# Nanobody substitutions at the interface with a bacterial protein

The target is a bacterial protein, Large polyvalent protein-associated domain-containing protein.

Target sequence: MDEIFHKTFTFAKQLAKGFYFGVWAKSPPQCPAFGGEVVHITREGWEHIIDDTARTRNDVLGRLFTLERAKKLLEEAAAFQDHRERTDLPQKVEYWMFEAVVAEVKIRVVVRSIAGGQKHFLSVVKKGTIEKELV

Starting nanobody, numbered sequentially along the chain: QVQLVESGGGLVQAGGSLRLSCAASGITVNNYAMGWYRQAPGKERELVAGILPFSDSGYYADSVKGRFTISRDNAKNTVYLQMNSLKPEDTAVYYCAAVNTDRDGYLYWGQGTQVTVSS

Predicted starting complex, target first:
């Protein structure tokens, strides 16, 4: 059981890493909600997605499996749903939250900016899905 | 009840092509990470190709890169492996798999289809 799960987790990370750095980072989204401004796809965002110190490995897998939906959301979103600032840090940190249904799955994407700098993808999480039982 | 049913295996001469199919029921293939694994006699089962949910892009083992293509047909709820330029070392039982994130990454497996490549 642990061996099968480890192989599955390794497989998923390899696929997602290839997409993240090999496809998405090379063609980052020009997000309409930000007036066409580029949202950068960075190593920090990758490390945040795969961080399992506060998440289960299943939660990490679910996030990895949602990355391509996050790409489509950021390419097409006309608006974000929430915007927050952290004022308790030495530098200004801003977050923008997007929620949308992409191909039958409701997802939440977070974009971050530090010190008024470039926006970057920080996280995605699956919020719900509608699946029909197939005959 | 999840079922994955492979088909399209057979005997082919080196340099030939085969297309494997994996028809799924009980899951929607676009919502799952799907993979093709193979197992030659006396060897461990190895990942050959995989595709993430909602993706048109596949991952490939180095040994098959450039020769094999994984794809998904959502209307038929089917995953394919197009195998070109086949070599005798591609001889194996090929398995379709789907990753279930609700059960700690448990894999649903098909029964397998034999591919035999003669020199």

All structures and outcomes below come from a computational model, and none has been measured.

## 1. Mutant I51V

I51V, in CDR2, ranks far better than the starting design and becomes the running best. Valine is one carbon smaller than isoleucine, but both only graze target L15, so the contacts do not explain the gain.

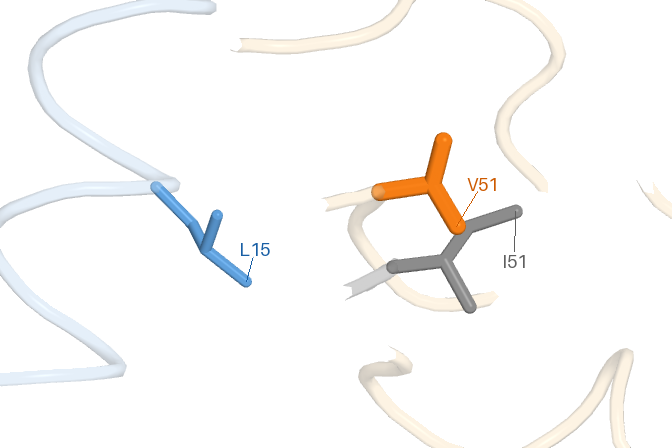
I51V beside target L15, with the old side chain in gray, the new one in orange and the target in blue. Throughout, dashed lines are the polar contacts of just the one model drawn; a bond that most other predictions lack is treated as absent in the text.

## 2. Mutant Y106F

With Y106F in CDR3, predicted affinity decreases sharply, and tyrosine stays. Y106 rests against target I4, whereas phenylalanine, lacking only the hydroxyl, finds no lasting partner. Binder L107 also leaves target F11. The loop appears to shift, and a new salt bridge from binder D102 to target K126 does not compensate.

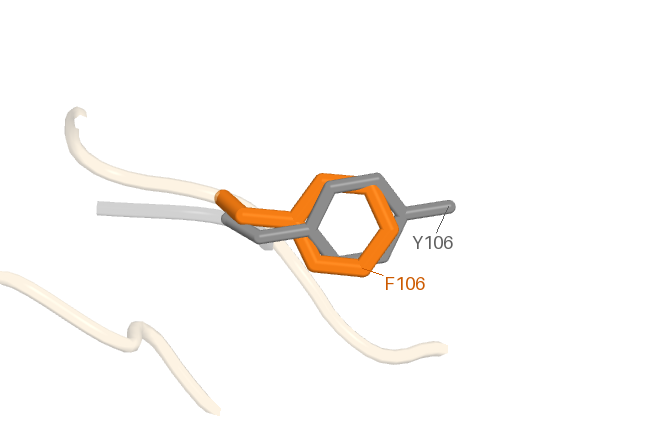
Y106F, with the old binder laid onto the new pose and no target residue near enough to draw.

## 3. Mutant N31S

The CDR1 substitution N31S gives a poorer predicted binder and is dropped. Asparagine lightly touches target R69, while serine makes no stable contact, perhaps because its shorter side chain cannot reach.

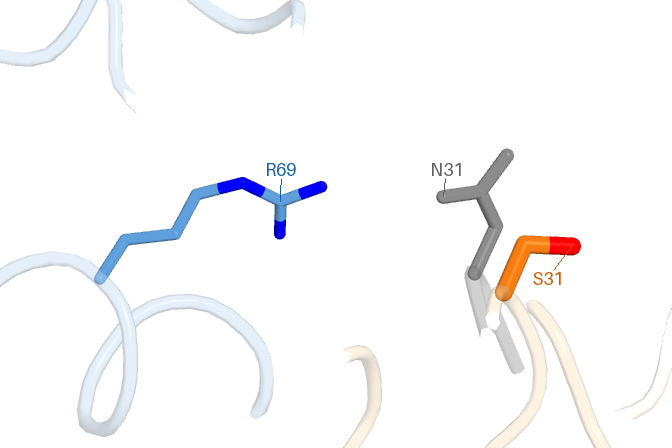
N31S near target R69.

## 4. Mutant F54A

F54A, in CDR2, ranks worse than the running best. The phenyl ring lies against target R69, K72 and A103. Alanine retains R69 and forms a backbone hydrogen bond to K72, but gives up A103. Elsewhere, binder N31 and D102 gain polar bonds to target R69 and K126, while binder L107 loses target F11. The lost packing may outweigh the added bonds.

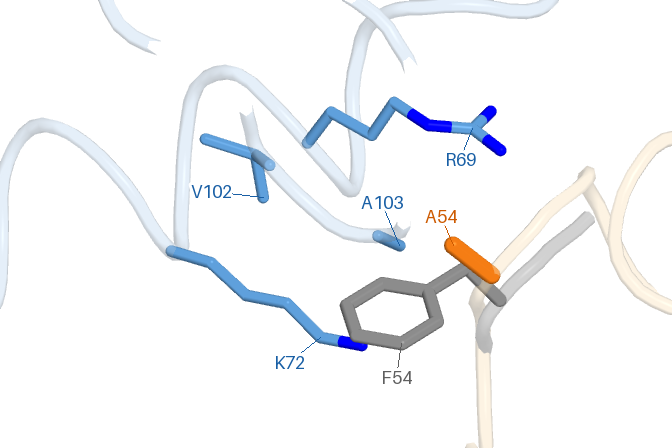
F54A among target R69, K72, V102 and A103.

## 5. Mutant N31S/L52F/S55G

N31S/L52F/S55G is predicted to diminish binding and is set aside. In CDR2, F52 meets the same target residues as leucine (L15, A16, F19, F65 and E68), but G55 lacks serine's hydrogen bond to E68. Binder S31 and F54 lose touch with target R69 and K72, respectively. N31S is unfavorable alone, so the cost of the other substitutions is uncertain.

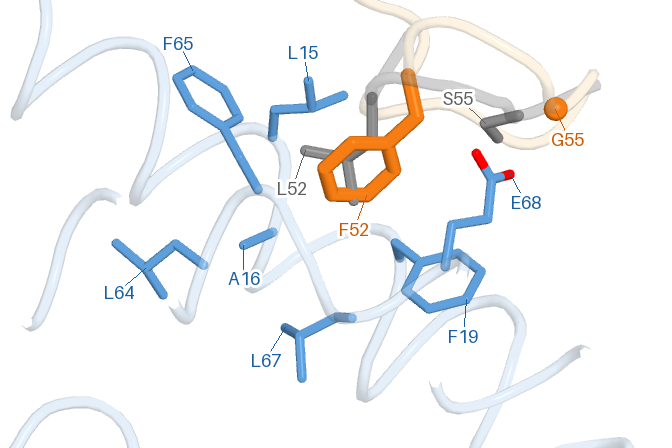
L52F and S55G with target residues including L15, F19, F65 and E68.

## 6. Mutant G35L/G50E/S55D

G35L/G50E/S55D is far less likely to bind, by the model, and is discarded. It cannot be placed reliably on the target, so its contacts are unknown. In the running best, G35 (CDR1) and G50 (CDR2) skim target F11 and L15, where larger residues may not fit. Aspartate at binder position 55 might also repel target E68.

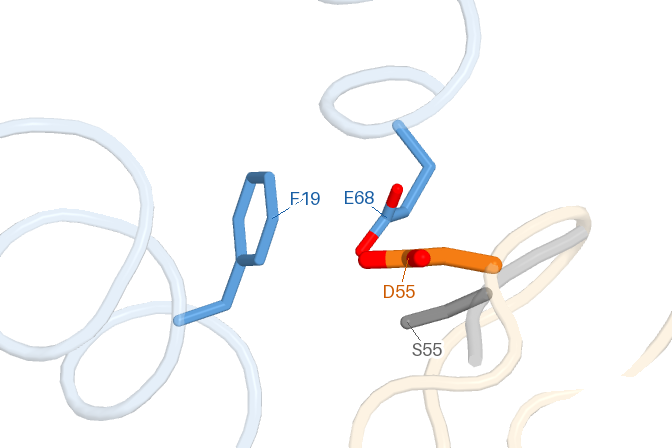
S55D laid onto the earlier design's pose, beside target F19 and E68.

## 7. Mutant S55V

S55V ranks far worse, and serine is retained. S55 both lies against target E68 and hydrogen-bonds to it, while the mutant has no dependable binding pose. Valine offers the carboxylate no hydrogen-bond donor, a plausible drawback shared by the glycine and aspartate tried here in combinations.

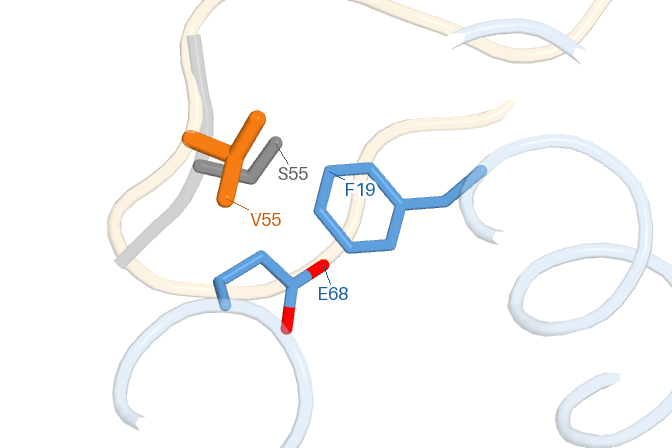
S55V with target F19 and E68.

## 8. Mutant F54A/V99A/N100T

With F54A/V99A/N100T, predicted affinity increases, and all three substitutions enter the running best. A54 again hydrogen-bonds through its backbone to target K72 and loses target A103. In CDR3, A99 releases target T8 but stays against F11 and F65, and T100, like asparagine, only brushes F65. Binder S57 gains target F19, while binder L52 loses target F65. Since F54A alone ranks worse, the benefit presumably involves one or both CDR3 substitutions.

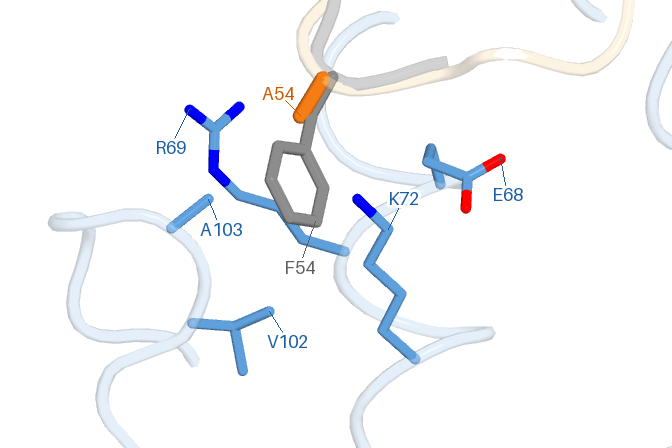
F54A with target E68, R69, K72, V102 and A103.

## 9. Mutant A99W

A99W makes a much poorer predicted binder, so alanine remains. Tryptophan reaches target T8 as well as F11 and F65, but binder A33 and Y37 lose F11, and binder L47 loses target Q14. The bulky indole probably holds the neighboring nanobody surface away from the target helix.

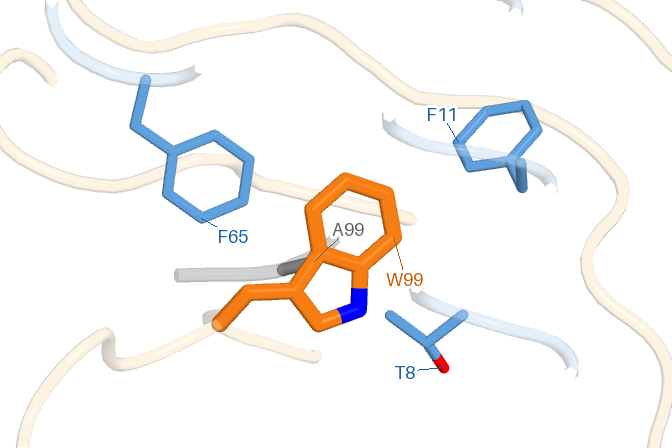
A99W among target T8, F11 and F65.

## 10. Mutant T100P/Y106I/L107V

The CDR3 mutant T100P/Y106I/L107V ranks far worse and is not kept. P100 meets target T8, but I106 loses tyrosine's contact with target I4. V107 retains only target F11, giving up leucine's packing with K7 and T8 and its backbone hydrogen bond to T8. Contacts also shift elsewhere, with binder S57 leaving target F19 and V23. Proline and the β-branched residues may reshape the loop, though their effects cannot be separated.

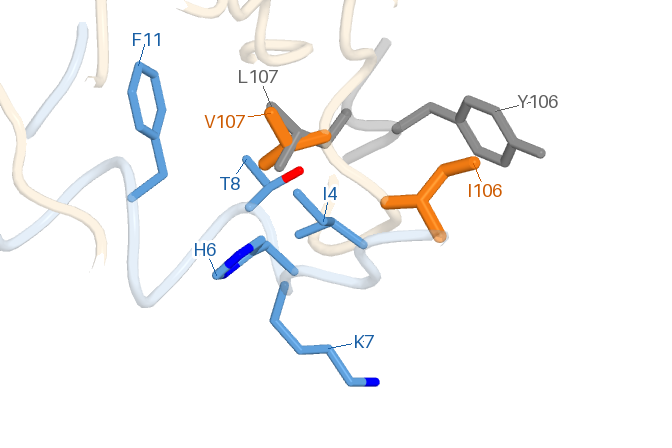
L107V and Y106I with target I4, H6, K7, T8 and F11.

## 11. Mutant T100N

T100N, which restores the original asparagine, is predicted to boost binding and is carried forward. N100 has only glancing contact with target L61 and, like threonine, F65, but neighboring binder T101 now settles against target N58, suggesting an indirect effect. This running best differs from mutant 4 only by V99A, so alanine is favored at position 99, at least alongside A54.

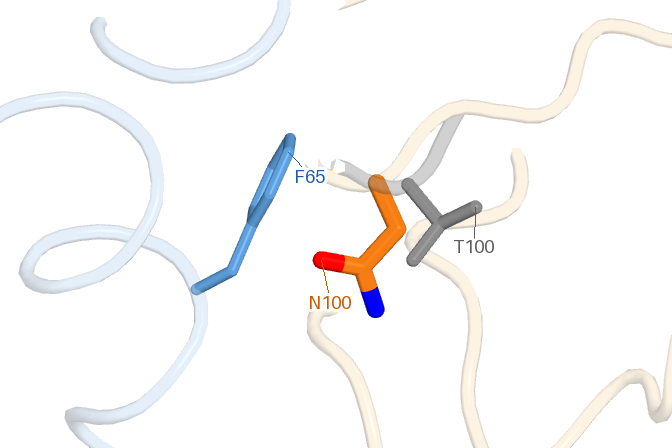
T100N near target F65.

## 12. Mutant D104N/G105N/L107V

Predicted affinity decreases steeply with D104N/G105N/L107V, leaving the running best unchanged. Neither new asparagine holds a target contact, and the backbone hydrogen bond from binder G105 to target T8 disappears. V107 bonds to T8 instead, but loses leucine's contacts with target K7 and F11. Glycine may permit a turn that other residues adopt less easily, although no substitution is isolated here.

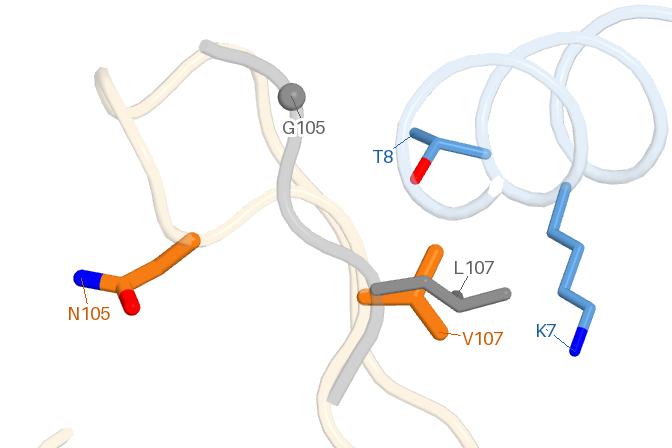
G105N and L107V near target K7 and T8, with the old binder laid onto the new pose.

## 13. Mutant T101A/G105S/L107Y

By the model, T101A/G105S/L107Y is much less likely to bind, and it is dropped. A101 lies against target L61 and F65 but loses threonine's packing and backbone hydrogen bond with N58. S105 bonds to N58 and touches target F5 and T8, without glycine's backbone bond to T8. Y107 keeps leucine's partners and adds T8. The new contacts apparently cannot replace the lost hydrogen bonds, which include one from binder N31 to target R69.

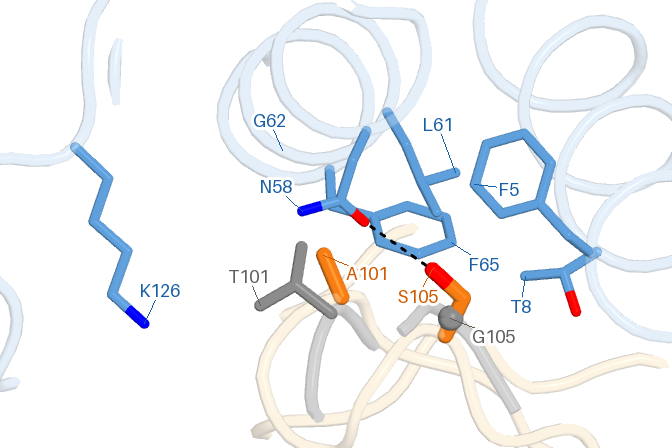
G105S and T101A with target residues including F5, T8, N58, L61 and F65.

## 14. Mutant T28K/A54K/T101H

T28K/A54K/T101H ranks far worse and is not adopted. Binder position 28, in CDR1, has no lasting contact before or after. H101 hydrogen-bonds to target N58 and extends the packing to G62. K54, however, loses the backbone bond to target K72 and brings a positive charge close to target R69, which no longer bonds to binder N31. Repulsion is a likely contributor, but A54K is not tested alone.

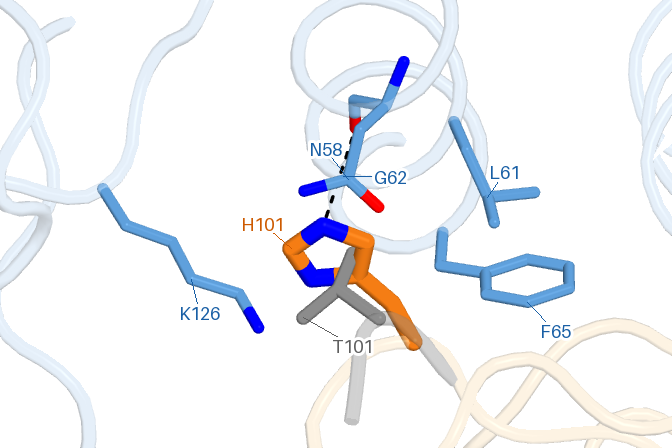
T101H with target N58, L61, G62, F65 and K126.

## 15. Mutant G50V

G50V is predicted to diminish binding greatly, so glycine stays. G50 sits at the edge of contact with target L15, and the valine mutant has no reliable placement. As with the mutant containing G50E, there may be no room for a side chain.

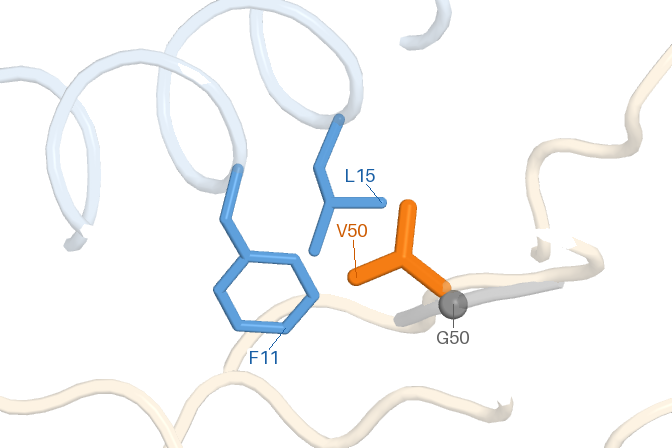
G50V laid onto the earlier design's pose, near target F11 and L15.

## 16. Mutant G35I

G35I is a far poorer predicted binder and is rejected. Glycine just reaches target F11, whereas isoleucine has no persistent partner. Binder A33 and A99 both lose F11, and binder S57 loses target V23. Added bulk probably disturbs the surface that receives the F11 ring, consistent with the mutant containing G35L.

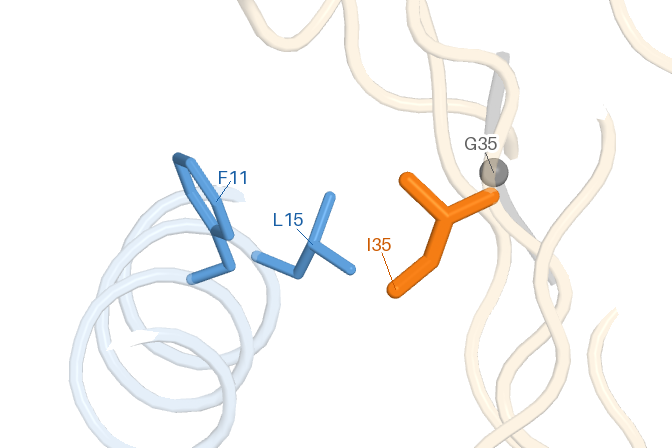
G35I near target F11 and L15.

## 17. Mutant L52Y

L52Y brings a large decrease in predicted affinity, and leucine is kept. Tyrosine retains target L15 and F19, exchanges A16 for F65 and E68, and hydrogen-bonds to the L64 backbone. Despite further gains elsewhere, binder P53 loses target F65, and binder N31 and A54 lose target R69. The larger residue seems to make its contacts at its neighbors' expense.

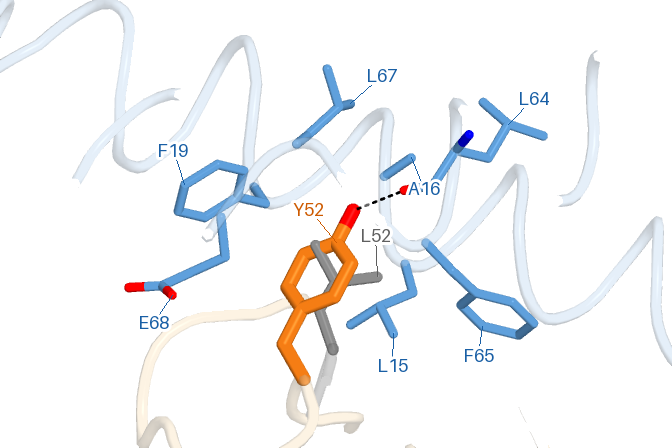
L52Y with target residues including L15, F19, L64, F65 and E68.

## 18. Mutant V51I

The reversion V51I ranks about the same, and the running best keeps valine. Either residue makes only marginal contact with target L15. Valine's large advantage in mutant 1 thus appears to depend on the surrounding sequence, for reasons the contacts do not reveal.

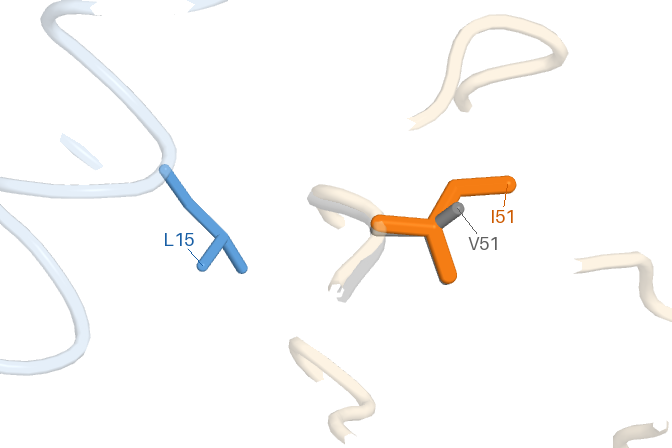
V51I beside target L15.

## The final design and the target's preferences

The best design overall is I51V/F54A/V99A, which ranks far better than the start and has a confidently predicted interface.

Final sequence: QVQLVESGGGLVQAGGSLRLSCAASGITVNNYAMGWYRQAPGKERELVAGVLPASDSGYYADSVKGRFTISRDNAKNTVYLQMNSLKPEDTAVYYCAAANTDRDGYLYWGQGTQVTVSS

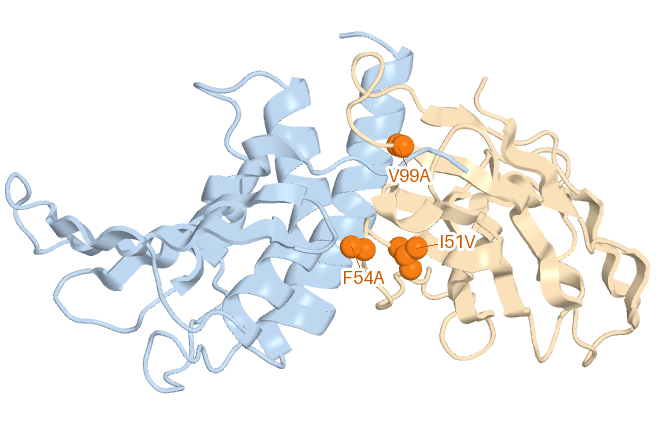
The final complex, with the target in pale blue, the binder in pale orange and side chains that differ from the start as orange spheres.

The predictions favor a close, largely nonpolar fit around target F11, L15, F19 and F65. The binder supplies it through A33, framework Y37 and L47, CDR2 residues L52, P53, S57 and Y59, and CDR3 residues A99 and L107. Modest size is preferred here: glycine at 35 and 50, alanine at 99 and leucine at 52.

Around this patch, they favor polar links from binder N31 to target R69 and from binder S55 to target E68. The backbones of binder A54, T101 and G105 bond to target K72, N58 and T8, respectively, although A54 is part of an improvement only alongside A99. Tyrosine is preferred to phenylalanine at binder position 106.

By the model, the changes to avoid are added bulk at binder positions 35, 50 and 99, tyrosine at 52, and loss of the hydroxyl at 55 or 106. Combined substitutions also argue, less directly, against a positive charge beside target R69 and against replacing binder G105 or L107.